Student: How does a binder grip a surface crowded with arginines, whose charged, flexible side chains are so comfortable in water? The target is a predicted transcriptional regulator from Actinomycetes: MTDMRNEMASEYLTTVQVAGLLNQAAGTLRYWRHEGIGPKSFKLGRSVRYRRADIEAWVTEQYEATAVGGTEAEASGLSPNGLRTAA

The starting design is a 93-residue minibinder: SDLMDKIKDLVEDVKDPESLLEFIQKVAELIKKEGPKNINAKFNDELFDILKKEFKKNKSAVKKVIKKAEKEFEDPSSFFVDLVDEAAEEVNQ

Predicted complex (target, then binder):
Amino acid sequence: MTDMRNEMASEYLTTVQVAGLLNQAAGTLRYWRHEGIGPKSFKLGRSVRYRRADIEAWVTEQYEATAVGGTEAEASGLSPNGLRTAA
Amino acid sequence: SDLMDKIKDLVEDVKDPESLLEFIQKVAELIKKEGPKNINAKFNDELFDILKKEFKKNKSAVKKVIKKAEKEFEDPSSFFVDLVDEAAEEVNQ
Repeated sequence: MTDMRNEMASEYLTTVQVAGLLNQAAGTLRYWRHEGIGPKSFKLGRSVRYRRADIEAWVTEQYEATAVGGTEAEASGLSPNGLRTAA
Repeated sequence: SDLMDKIKDLVEDVKDPESLLEFIQKVAELIKKEGPKNINAKFNDELFDILKKEFKKNKSAVKKVIKKAEKEFEDPSSFFVDLVDEAAEEVNQ
């Protein structure tokens, strides 16, 4: 028999749990929520919660929008010398 | 900052559940009066720690105090209401 309580806890995270996962201060997540930015959050009753899927999606979005390093030419779609790569 | 200094002064008067309720009400009014420009991540962390500490001192009364304070909150979705609810949740675990 699957323990539904454990599965639901892993799907819905508290502010402190998300802060730990993202290596951020909990106050930063509270500030982001106040400003309407950062990972999507909601009230479950009176409790602020984050869905795991929304955290993962937000992190992916930040990575795709801001990542540097690796192959810089691929990030811009152009090679450093103006030539397009075949890849 | 000046806002956090005022909050730290107010918390010195907290001795029992009645004064805890008064503290919450006074902090809510002070935040509303001072406005959001002095509120940042560090402010949130410091205020959360103060709330958690005072709620631990009055653990058995926290639910009743918050229920009474809730009747006075003008914006139940404000960051301060969220912070109070979060601190209470953590202490009651």

Tutor: The structures and binding effects here all come from computation, with nothing measured. Initially, binder Asp45 and Glu86 pair with target Arg30, binder Asp82 with target Arg33 and Lys43, binder Glu70 with target Arg46, and binder Glu89 with target Arg49. Each binder mutant is compared with the working design, the best so far.

Student: Tell me what Glu89Asp does to affinity.

Tutor: It lowers predicted affinity. Glu89, on helix 5, reaches target Ser47 and Arg49, while the mutant has no reliable docking arrangement. Aspartate keeps the charge but is probably too short.

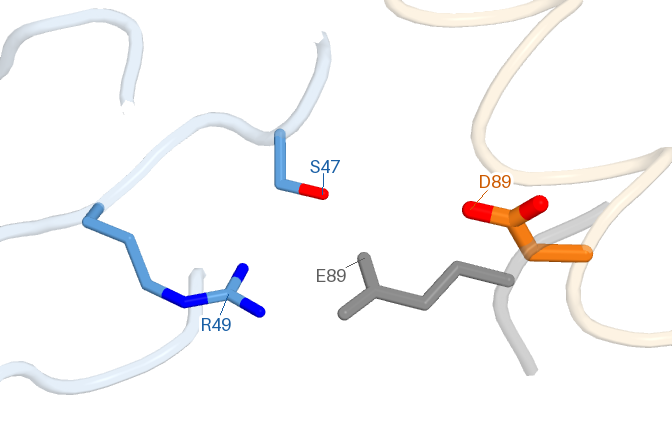
Glu89Asp near target Ser47 and Arg49, with the old side chain gray, the new one orange and target residues blue. Each close-up shows one of several predicted models, with close polar atoms joined by dashes; the text counts only contacts that most of the models share.

Student: How does Ala41Pro compare with the working design?

Tutor: It is predicted to outperform it, and is kept. On helix 3, alanine rests against target Thr28; proline also meets Tyr31, perhaps because its ring offers more nonpolar surface. Binder Ile66 and Pro76 gain contacts with target Arg46 and Lys43, respectively.

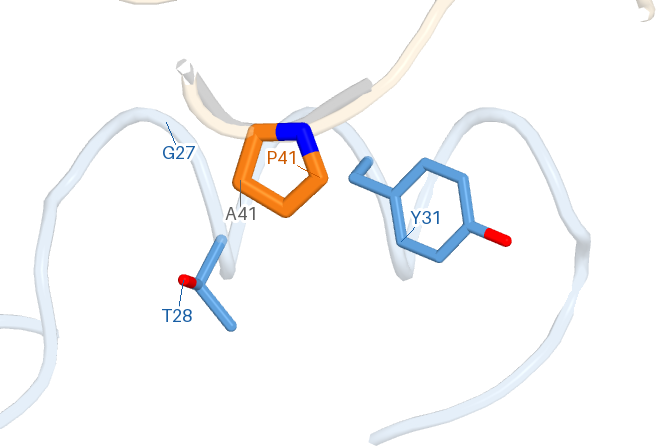
Ala41Pro with target Gly27, Thr28 and Tyr31.

Student: Does Asp45Thr/Asp85Phe/Glu89Arg damage the interface?

Tutor: Yes, predicted binding suffers badly. These acids pair with target Arg30, Lys43 and Arg49, and the mutant cannot be placed with confidence. Lost charge pairing is plausible, but no single mutation can be blamed.

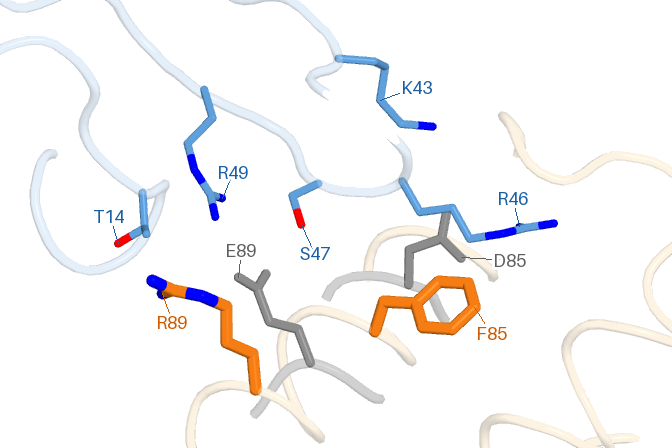
Glu89Arg and Asp85Phe with target Lys43, Arg46, Ser47 and Arg49.

Student: Gain, loss or no change from Ile66Gln?

Tutor: Essentially no predicted change, so isoleucine stays. It lies against target Arg46 from helix 4, whereas glutamine only grazes it, suggesting that this contact matters little.

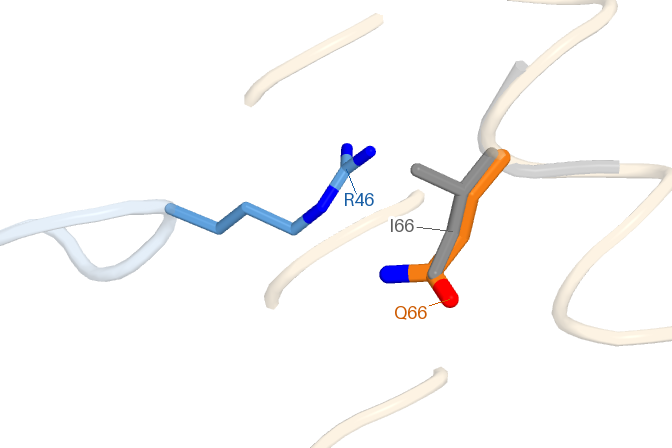
Ile66Gln beside target Arg46.

Student: Does Glu70Trp/Asp82Trp cost us anything?

Tutor: Yes, much of the predicted binding. Binder Glu70 now only brushes target Arg46, but Asp82 bridges target Arg33 and Lys43 and touches Val48. No dependable complex emerges, possibly because bulky, neutral rings cannot replace that pairing.

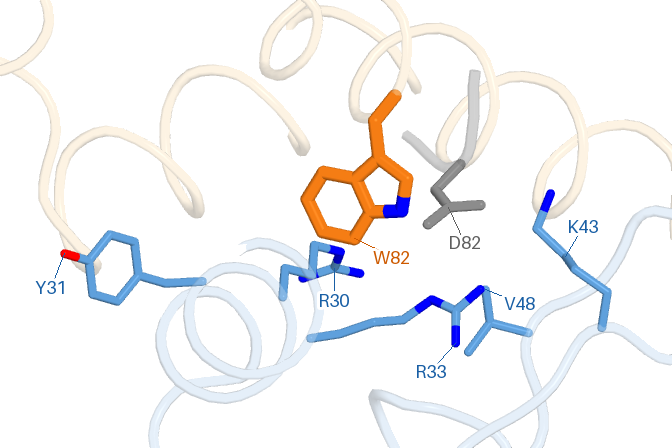
Asp82Trp with target Arg33, Lys43 and Val48.

Student: Suppose Glu89Lys were present. Would this be a poorer binder?

Tutor: Yes, a far poorer one is predicted, with its placement uncertain. A positive charge replaces the partner of target Arg49, probably turning attraction into repulsion.

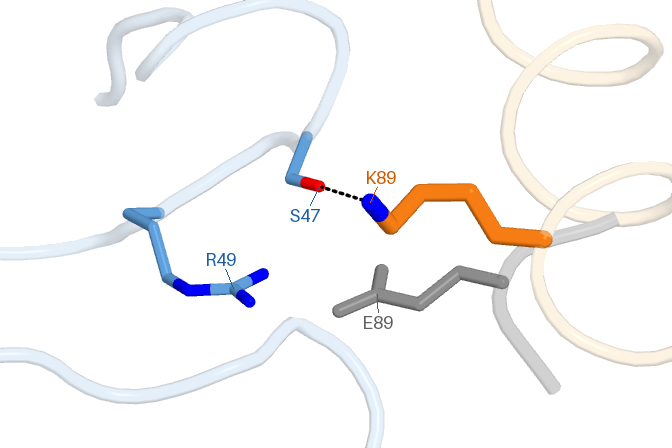
Glu89Lys near target Ser47 and Arg49.

Student: What does Ile39Tyr/Asp45Glu/Asp82Ala do to affinity?

Tutor: It sharply lowers predicted affinity. Binder Ile39 skims target Tyr31 and His34, Asp45 holds the target's Gly27 backbone and Arg30, and Asp82 pairs with target Arg33 and Lys43. Disturbing the acids may be responsible, but there is no trustworthy mutant complex to inspect.

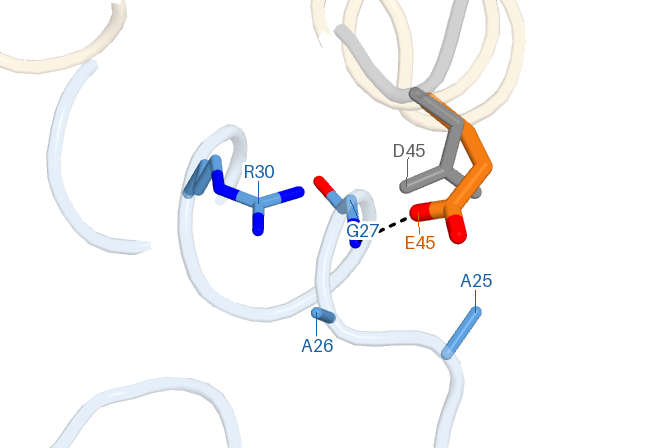
Asp45Glu with target Gly27 and Arg30.

Student: How does Phe48Leu/Phe79Leu/Glu89Asp compare?

Tutor: It falls far short in predicted affinity, and its docking is unresolved. The original rings lie against target Arg30 and His34. Glu89Asp is already unfavorable alone in the starting design, and smaller packing surfaces may add to the harm.

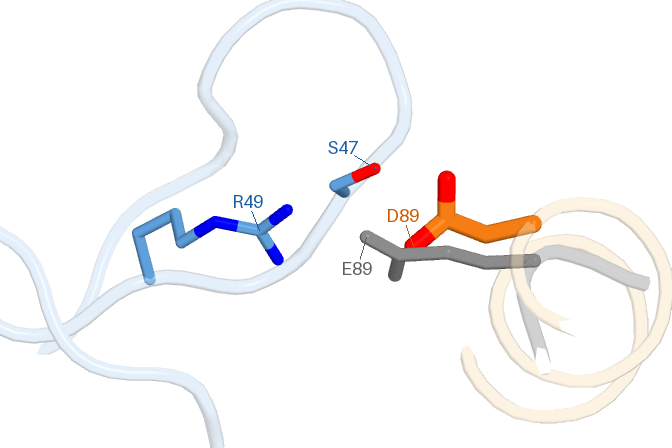
Glu89Asp beside target Ser47 and Arg49.

Student: Does Phe48Glu/Glu89Ser harm the interface?

Tutor: Yes, binding is expected to suffer greatly. Both the ring against target Arg30 and the acid facing target Arg49 disappear, leaving no clear binding mode. Their shares cannot be separated here.

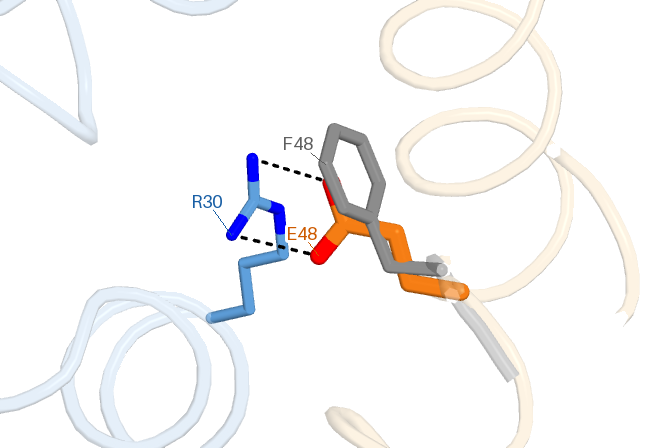
Phe48Glu beside target Arg30.

Student: Gain, loss or no change from Glu86Leu?

Tutor: A large predicted loss. Glu86 pairs with target Arg30, hydrogen-bonds to target Thr15 and touches target Val48. The mutant lacks a convincing fit, presumably because leucine can supply neither polar interaction.

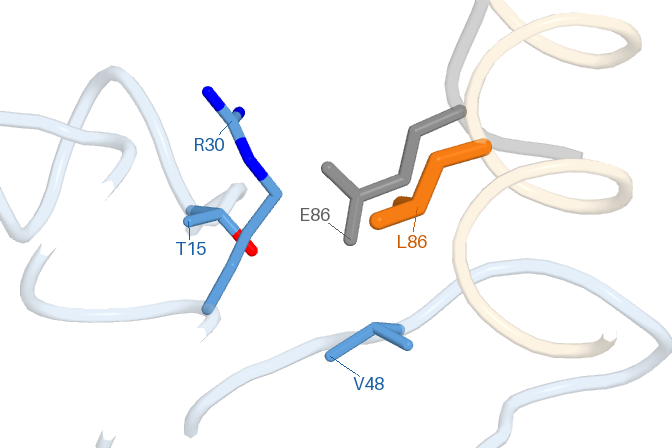
Glu86Leu with target Thr15, Arg30 and Val48.

Student: Does Asp82Glu cost any binding?

Tutor: No, it gains predicted binding and joins the working design. Glutamate keeps the salt bridges to target Arg33 and Lys43 and the Val48 contact, and also packs along Lys43. That extra reach may outweigh losing binder Ile66's contact with target Arg46 and binder Asp85's bridge to target Lys43.

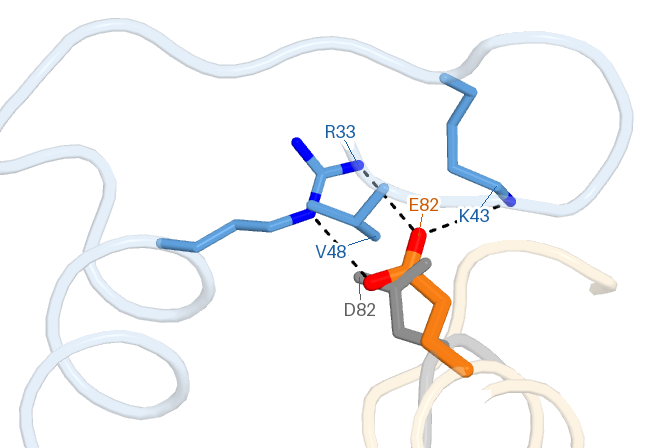
Asp82Glu with target Arg33, Lys43 and Val48.

Student: Would Glu89Leu make a poorer binder?

Tutor: Yes, much poorer by prediction. The salt bridge to target Arg49 gives way to a glancing contact with target Ser47. Removing the charge appears costly even without reversing it.

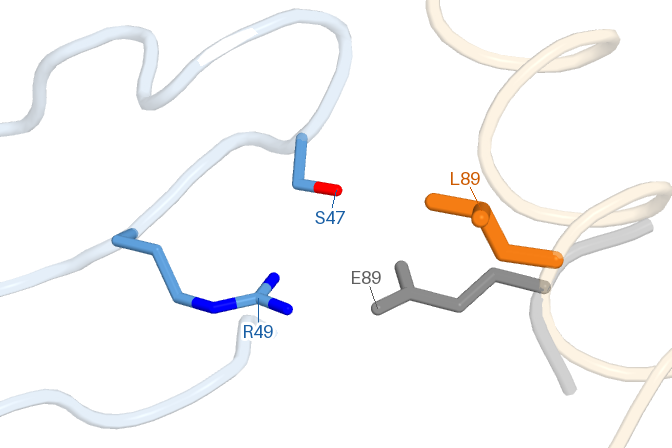
Glu89Leu near target Ser47 and Arg49.

Student: Tell me what Asn40Ser/Ile66Gln does to affinity.

Tutor: It raises predicted affinity, and both are kept. Loop position 40 only skims target Tyr31 before and after, while position 66 goes from no stable contact to brushing target Arg46. These contacts do not explain the gain.

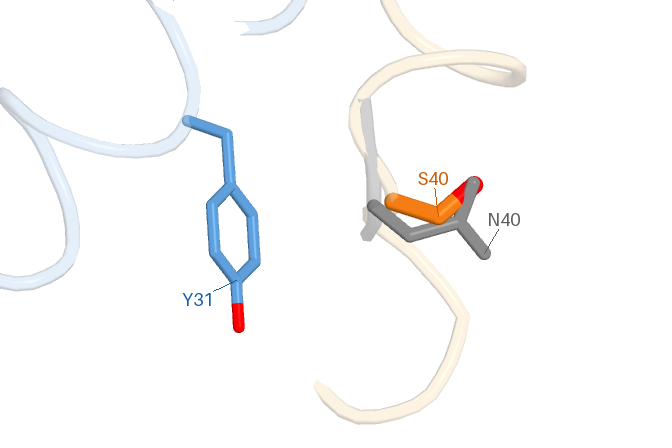
Asn40Ser beside target Tyr31.

Student: How does Leu21Val/Glu34Asp/Ile39Val compare with the working design?

Tutor: It comes out ahead in predicted affinity, and all three carry forward. Positions 21 and 34, on helix 2, make no lasting target contact, and position 39 stays marginal to target Tyr31. Binder Asn44 gains hydrogen bonds to target Arg30 and the Gly27 backbone, and binder Pro41 meets that glycine, though binder Glu82 loses a hydrogen bond to target His34. The benefit may be indirect, through repositioning helix 3.

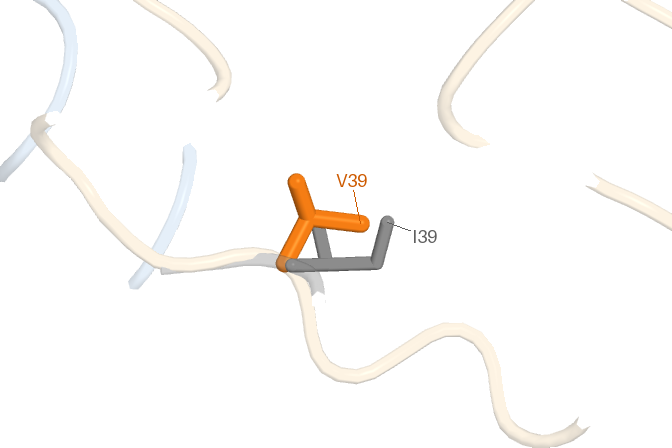
Ile39Val, with no target residue close enough to be drawn.

Student: Does Phe48Trp/Phe79Ile damage the interface?

Tutor: Yes, modelled binding suffers heavily. Tryptophan still meets target Arg30, and isoleucine packs against target Arg30 and His34, where Phe79 only grazes the histidine. However, binder Asn44 and Ser77 lose hydrogen bonds to target Gly27 and Lys43. Altered packing may unsettle the fit, despite a new bond from binder Glu89 to target Ser47.

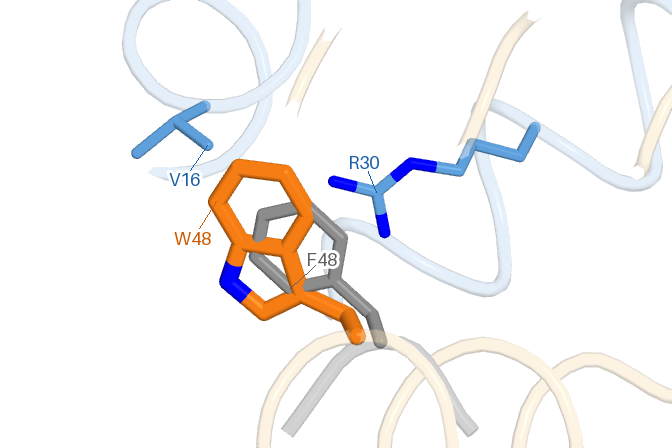
Phe48Trp with target Val16 and Arg30.

Student: Gain, loss or no change from Glu70Asp/Leu83Ile?

Tutor: A predicted loss. Position 70 still pairs with target Arg46, and position 83 still touches target Arg30. Yet binder Pro41 leaves target Gly27, and binder Asn44 and Ser77 lose hydrogen bonds to target Arg30 and Lys43, suggesting that even conservative swaps can shift the interface.

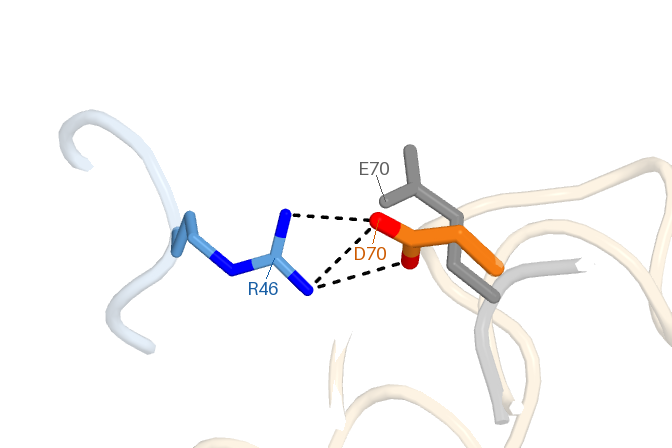
Glu70Asp beside target Arg46.

Student: Does Phe48Glu alone cost us anything?

Tutor: Yes, a great deal of predicted binding. Glutamate trades ring packing for a salt bridge to target Arg30, but binder Asp45 and Asn44 lose their salt bridge and hydrogen bond to that arginine. Although binder Glu86 gains a bond to target Thr15, the added acid seems to compete with existing partners.

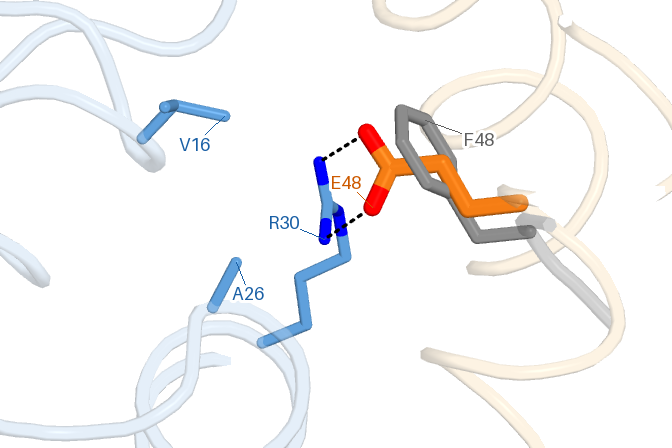
Phe48Glu with target Val16, Ala26 and Arg30.

Student: Suppose Asn44Ser/Glu70Phe/Leu83Gly were present. Would binding be poorer?

Tutor: Yes, far poorer in the prediction. Serine keeps the hydrogen bond to target Arg30 but loses the one to target Gly27. Phenylalanine gives up the bridge to target Arg46, and glycine the packing against Arg30, perhaps also loosening helix 5. Binder Pro41 and Ser77 lose contacts too, and any of the mutations could contribute.

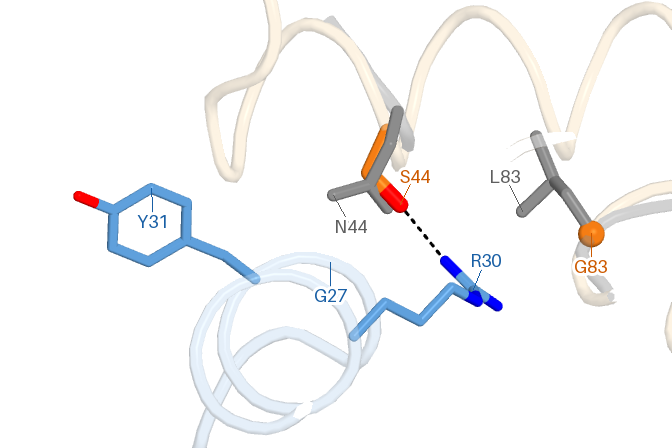
Asn44Ser and Leu83Gly with target Gly27, Arg30 and Tyr31.

Student: Which design is best overall?

Tutor: The one carrying Leu21Val/Glu34Asp/Ile39Val/Asn40Ser/Ala41Pro/Ile66Gln/Asp82Glu. It is predicted to bind far better than the start, with a confidently modelled interface: SDLMDKIKDLVEDVKDPESLVEFIQKVAELIKKDGPKNVSPKFNDELFDILKKEFKKNKSAVKKVQKKAEKEFEDPSSFFVELVDEAAEEVNQ

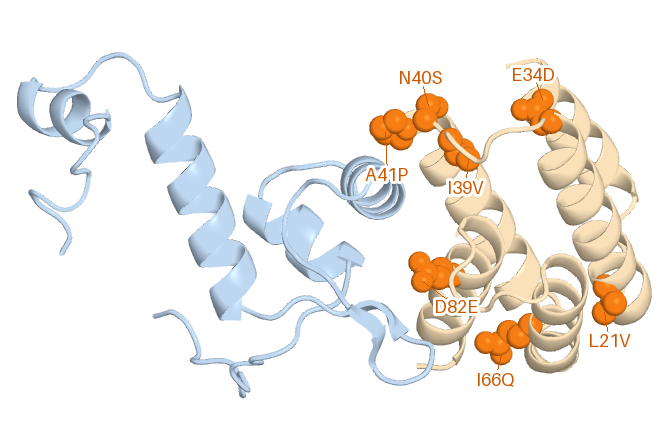
The whole final complex, with the target pale blue, the binder pale orange and side chains that differ from the start as orange spheres.

Student: So what does this target want from a binder?

Tutor: The predictions favor acids with enough reach along helix 5: Glu82 for target Arg33 and Lys43, Glu86 for target Arg30, and Glu89 for target Arg49. Binder Glu70 and Asp85 pair with target Arg46, though neither is examined alone.

On helix 3, they favor Pro41 against target Thr28 and Tyr31, with binder Asn44 and Asp45 bonding to the target's Gly27 backbone and Arg30. That arginine also appears to want nonpolar support, supplied by binder Phe48 and Leu83.

They argue against shortening, neutralizing or reversing the binder's acid at 89, making 86 hydrophobic, or trading the ring at 48 for another acid merely because the target is positive.